Engineer: Which surface of the target does this minibinder cover?

Target, an HTH hxlR-type domain-containing protein: MDRGNAFDPDCPTRVVLDRIGDKWTVLVIGALEDGPLRFTEVRTRIGGVAPKVLTQTLRAMERDGLLTRTVHAQVPPRVDYELTALGTSLTAPIAMLTDWAESHLTQILASREGYDAALDAR

Starting binder: PSPFEQLYGLLSPAQRRLVDEASPLLIRLLEGGDDGEEEKEELYQRAQRLLSFIYPDDDDADDFLAIYLDYYEAQR

Co-folded model of the target and the binder:
Amino acid sequence: MDRGNAFDPDCPTRVVLDRIGDKWTVLVIGALEDGPLRFTEVRTRIGGVAPKVLTQTLRAMERDGLLTRTVHAQVPPRVDYELTALGTSLTAPIAMLTDWAESHLTQILASREGYDAALDAR
Amino acid sequence: PSPFEQLYGLLSPAQRRLVDEASPLLIRLLEGGDDGEEEKEELYQRAQRLLSFIYPDDDDADDFLAIYLDYYEAQR
């Protein structure tokens, strides 16, 4: 059983990291952590995501096994999204990263402002 | 059959024509690389408005559109 190696450019681990580093993937996992939701419910909870972007994100996550999509082809139609065990396993690491980002937001924004001001003075 | 094909088969001929009218809007939404986000949102809203004649509840129309967008994405 082989473990991946993120520092090997030929290793598929980097594809996985790109997926879970995508902010929309992170937000979808947060939205679904308490149970299944409809497409509109996911979009409303995240906010500010275009429907095309959300559809593409959900499809990529389904392809990677992070969630299941259940379609009820009925009148009216219904689509439910639910995290798999693999998707649920990401909630804790993502919460840690989100907490880090929220805790350091002011410092990061101040650094960006200082950088931009220095560029303008040149 | 795909979930979209199952749903399409349940529609009346008049409802199918509304879905067919929405198709070029959704294709442009998926393929329009030069379109800005406001233009893409307008395309989506126009498609949703057409489908509101089939599914008056916006949540139901949005679920159908999610199925439809996924279907077209899978065809590419």

Analyst: It covers helices and strands bearing Arg38, Lys52, Arg59 and Arg69, and a largely nonpolar loop from Ala73 to Pro77. All structures and binding effects here are predicted, not measured. Each step edits the baseline, the best design so far.

Engineer: Binder Tyr44 rests on target Pro51, Asp59 on Thr40, and Ile67 on Val71 and Val79. Is Y44F+D59G+I67N expected to enhance or reduce affinity?

Analyst: Expected to reduce it. No reliable pose emerges. Polar asparagine may suit the valines poorly, but that edit isn't isolated.

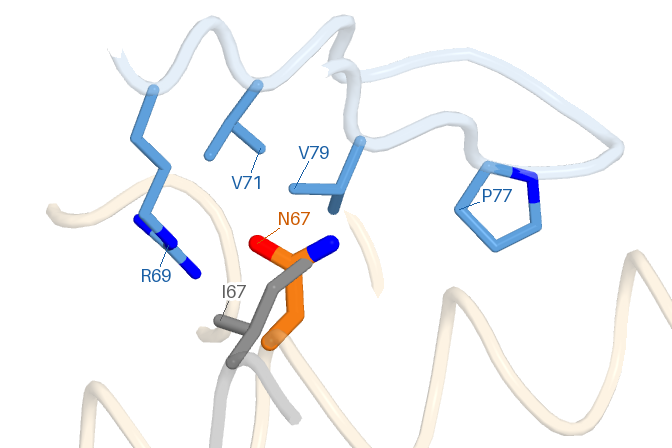
I67N near target Val71 and Val79, with the old side chain gray, the new orange and target residues blue. Only one of the repeated predictions is pictured each time, with dashes for its possible hydrogen bonds; the text follows the consensus of the predictions, so the two can differ.

Engineer: Binder Asp63 forms a salt bridge with target Arg38 and hydrogen-bonds to Val79's backbone; binder Ala66 grazes target Tyr81. How does D63W+A66N alter the interaction?

Analyst: The predicted interaction is diminished. The binder's placement is uncertain, but tryptophan presumably cannot replace the aspartate's polar bonds.

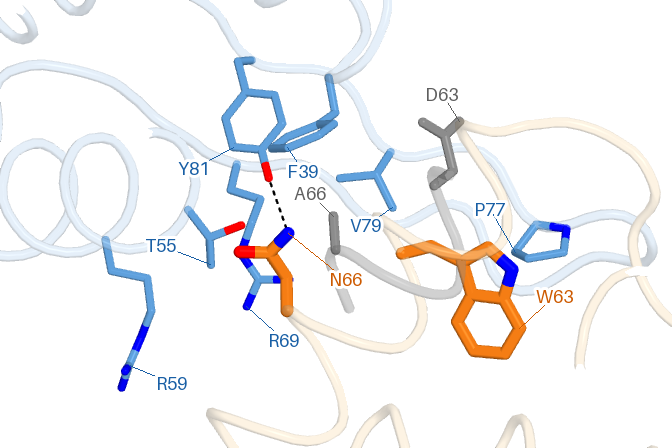
D63W+A66N near target Arg59, Arg69, Val79 and Tyr81.

Engineer: Binder Leu30 brushes target Lys52, while binder Asp60 pairs with target Arg38 and touches Pro76. Rate L30Y+D60I for affinity.

Analyst: Null, most likely, though the prediction lacks a dependable pose to explain it. The baseline stays.

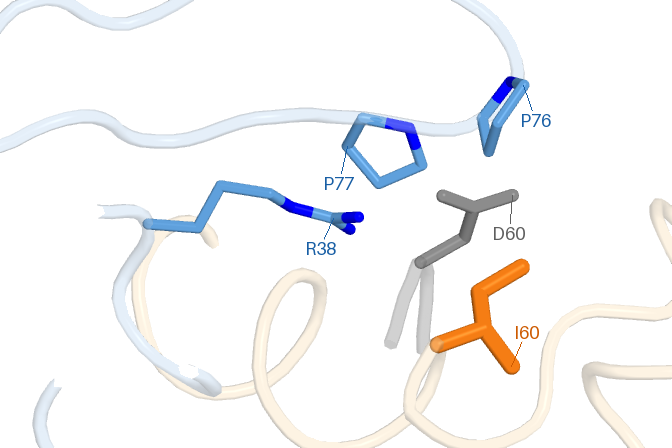
D60I near target Arg38, Pro76 and Pro77.

Engineer: Does D59A+A66D, at the positions touching target Thr40 and grazing Tyr81, disrupt association?

Analyst: No, predicted association is greatly promoted, and this becomes the baseline. Binder Asp66 forms salt bridges with target Arg59 and Arg69, hydrogen-bonds to Tyr81 and lies against Val79. Binder Glu73 also pairs with target Arg59, while binder Ala59 makes little contact. An acid between the arginines probably explains the gain, though the edits come together.

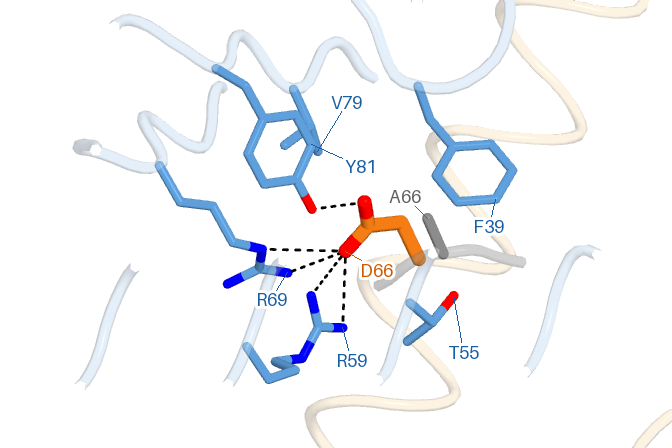
A66D near target Arg59, Arg69 and Tyr81.

Engineer: Binder Asp60 and Asp63 pair with target Arg38. Should D60E+D63Y enhance or reduce affinity?

Analyst: It is expected to reduce it sharply. No trustworthy pose results; losing the charge at binder position 63 is a plausible cause.

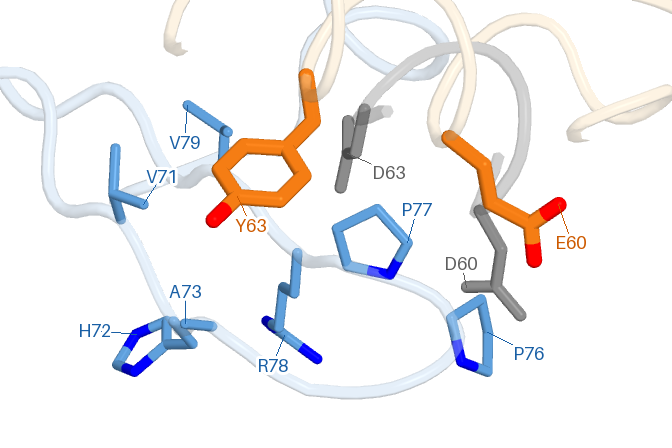
D60E+D63Y near target Pro76, Arg78 and Val79.

Engineer: Binder Gln6 and Leu7 lean on target Ala73, the leucine also on Gln74 and Pro77. How does Q6D+L7H alter the interaction?

Analyst: It is diminished in the model. Binder His7 hydrogen-bonds to the target loop's backbone, but binder Asp6 scarcely reaches it, and binder Phe64 leaves target Pro77. The new bonds may not repay the altered packing.

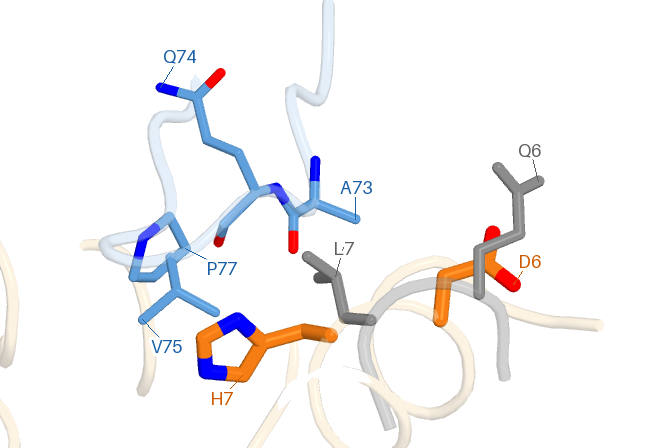
Q6D+L7H near target Ala73, Gln74 and Pro77.

Engineer: Binder Pro3, Leu29 and Tyr44 contact target Val71, Lys52 and Pro51, respectively. Rate P3F+L29E+Y44F.

Analyst: Negative for predicted affinity. Binder Phe3 adds contact with target Ala73, which binder Gln6 and Leu7 lose, perhaps through crowding. Binder Glu29 also lacks the backbone hydrogen bond to target Lys52, so the cause is unresolved.

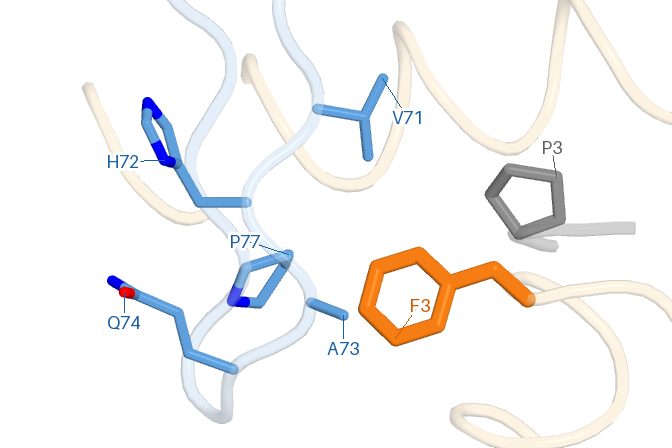
P3F near target Val71 and Ala73.

Engineer: Binder Leu30 skims target Lys52; binder Asp62 touches target Phe39 and hydrogen-bonds to Thr40. Does L30D+D62S disrupt association?

Analyst: No, computed association is about the same, so the baseline stays. Binder Ser62 keeps only faint contact, suggesting that the hydrogen bond contributes little.

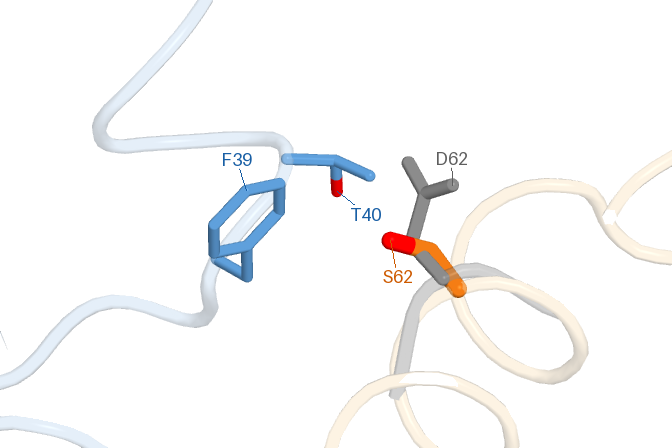
D62S near target Phe39 and Thr40.

Engineer: Binder Gly32 has no lasting contact, and Glu73 pairs with target Arg59. Is G32S+E73D expected to enhance or reduce affinity?

Analyst: Expected to do neither, and it isn't kept. Binder Ser32 remains unengaged and the shorter Asp73 loses the salt bridge, which therefore seems dispensable.

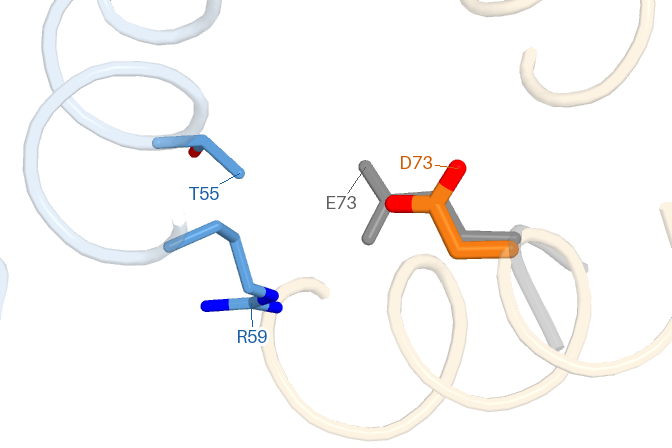
E73D near target Thr55 and Arg59.

Engineer: Binder Glu37 grazes target Ala50 and Val53, while binder Asp66 and Glu73 engage the target's arginines. How does E37K+D66S+E73S alter the interaction?

Analyst: The modelled interaction is greatly diminished. Binder Ser66 touches only target Phe39, and neither serine can form salt bridges. Since binder Glu73 seems dispensable, losing Asp66 is the likelier cause.

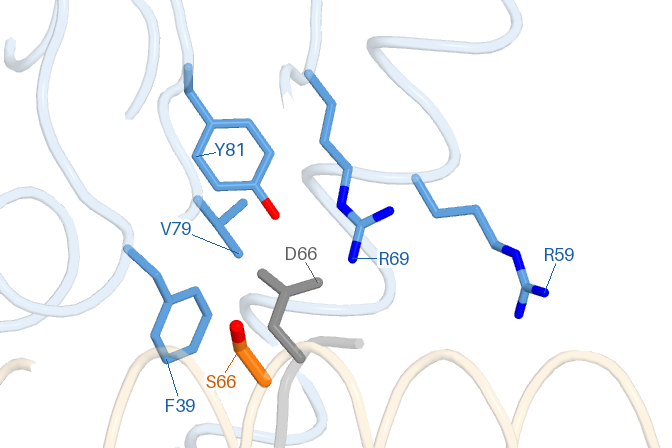
D66S near target Phe39, Arg59 and Arg69.

Engineer: Rate D66N+E73R, which replaces those same partners of target Arg59.

Analyst: Negative for affinity, the prediction says. Binder Asn66 hydrogen-bonds to target Arg69 and Tyr81 but carries no charge, and binder Arg73 puts a positive charge beside target Arg59. Lost attraction and added repulsion may both contribute.

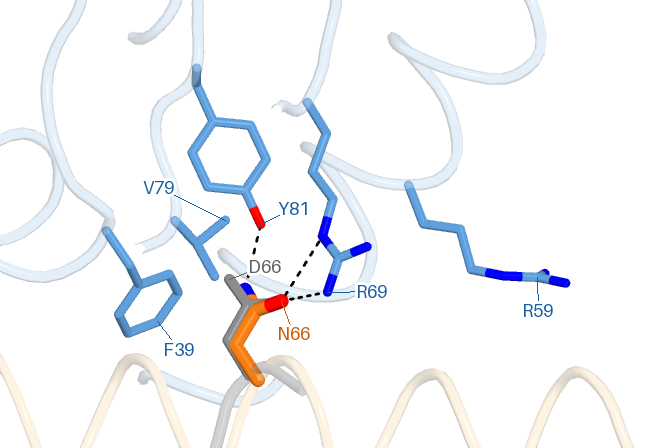
D66N near target Arg59, Arg69 and Tyr81.

Engineer: Binder Lys40 sits near the like-charged target Lys52, and binder Asp63 bonds to target Arg38 and Val79. Does K40D+D63M disrupt association?

Analyst: Yes, predicted association is severely disrupted, with no credible pose. Any relief of lysine repulsion apparently fails to offset losing the aspartate.

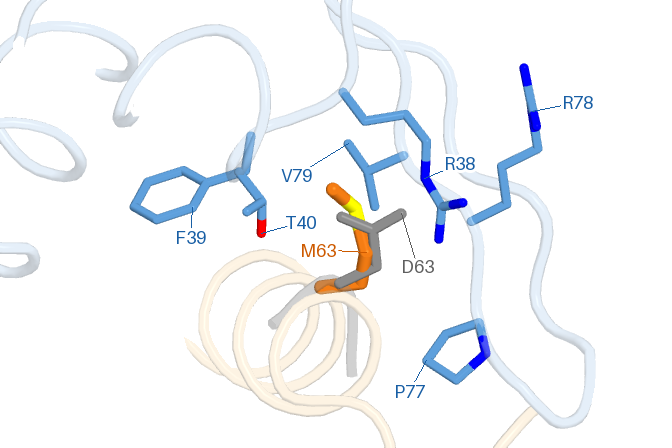
D63M near target Arg38, Arg78 and Val79.

Engineer: Binder Ala22 has no stable contact, Leu29 meets target Lys52, and Asp66 bridges target Arg59 and Arg69. Should A22G+L29V+D66A enhance or reduce affinity?

Analyst: A large reduction is expected. Binder Val29 hardly reaches the lysine, and Ala66 touches only target Phe39. The missing salt bridges probably matter most, though glycine could also loosen its helix.

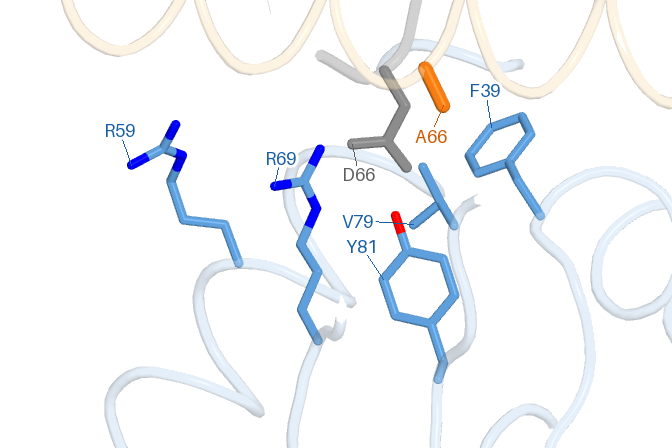
D66A near target Phe39, Arg59 and Arg69.

Engineer: Binder Leu7 lies on the target loop, and Ile67 on target Val71 and Val79. How does L7S+I67H alter the interaction?

Analyst: It is predicted to be greatly diminished. The pose is unresolved, but both edits put polar groups at mostly nonpolar contacts, a likely mismatch.

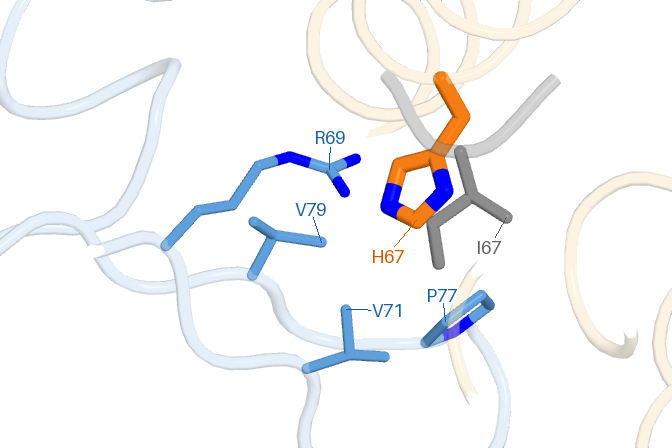
I67H near target Val71, Pro77 and Val79.

Engineer: Binder Asp62 bonds to target Thr40, and binder Asp63 to target Arg38 and Val79. Rate D62P+D63A.

Analyst: Most likely negative for computed affinity. The binder shifts, setting its Pro62 against target Phe39 and Pro51, and its Ala63 against target Phe39, Val79 and Tyr81. That packing seems a poor substitute for the polar bonds.

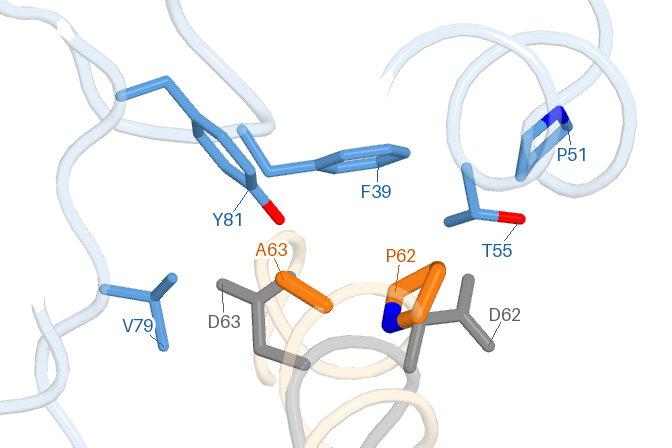
D62P+D63A near target Phe39, Pro51 and Val79, with the old binder laid onto the new pose.

Engineer: Binder Asp66 bridges the target's arginines, and Ile67 covers its valines. Does D66E+I67L disrupt association?

Analyst: Yes, severely, in the model. Binder Leu67 still covers the valines. Binder Glu66 keeps target Arg69 and Tyr81 but loses Arg59, suggesting that length matters alongside charge, although the leucine may contribute.

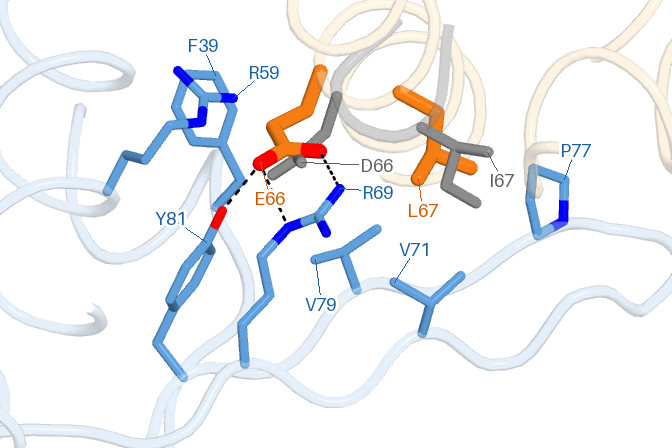
D66E+I67L near target Arg59, Arg69, Val71 and Val79.

Engineer: Binder Leu29 has a backbone hydrogen bond to target Lys52, which binder Leu30 only brushes; binder Asp58 grazes target Thr40. Is L29V+L30M+D58P expected to enhance or reduce affinity?

Analyst: Expected to enhance it, making this the baseline. Binder Met30 takes over the backbone bond and nestles against target Lys52 and Thr55, while binder Val29 and Pro58 make minimal contact. Methionine's reach may help, as may proline stiffening the start of its helix; neither is isolated.

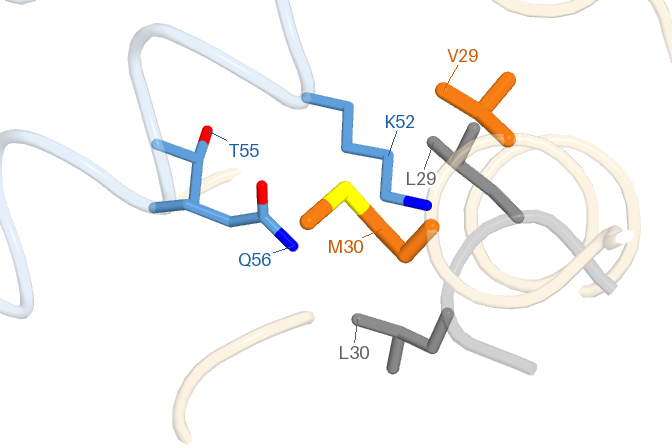
L29V+L30M near target Lys52, Thr55 and Gln56.

Engineer: Which design ranks highest overall?

Analyst: That one, carrying L29V+L30M+D58P+D59A+A66D. It has a confidently modelled interface and is predicted to bind far better than the start.

Its sequence: PSPFEQLYGLLSPAQRRLVDEASPLLIRVMEGGDDGEEEKEELYQRAQRLLSFIYPDPADADDFLDIYLDYYEAQR

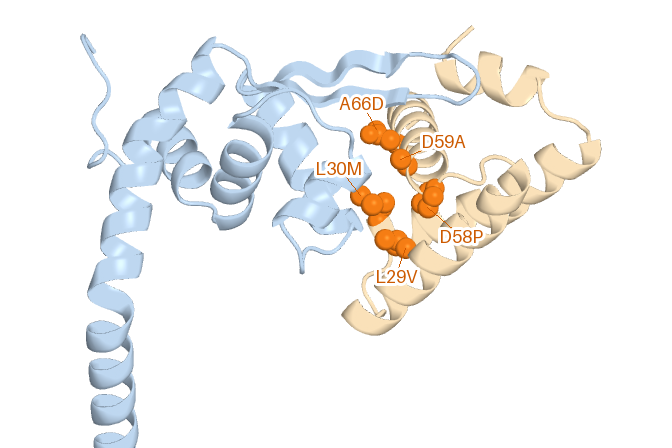
The final complex, target pale blue and binder pale orange, with side chains that differ from the start as orange spheres.

Engineer: What does this target want from a binder?

Analyst: The predictions favor short acids on the binder's fourth helix: Asp66 facing target Arg59, Arg69 and Tyr81, and Asp63 facing target Arg38 and the Val79 backbone. They also favor nonpolar binder residues: Ile67 on the target's valines, Leu7 on its loop, and possibly Met30 beside target Lys52. Binder positions 62 and 73 appear more tolerant, accepting serine and aspartate respectively.

Because the edits come in groups, these assignments are inferences. The predictions argue against removing the charge at binder position 63 or 66, lengthening the acid at 66, putting polar residues at 7 or 67, or placing a positive charge beside target Arg59.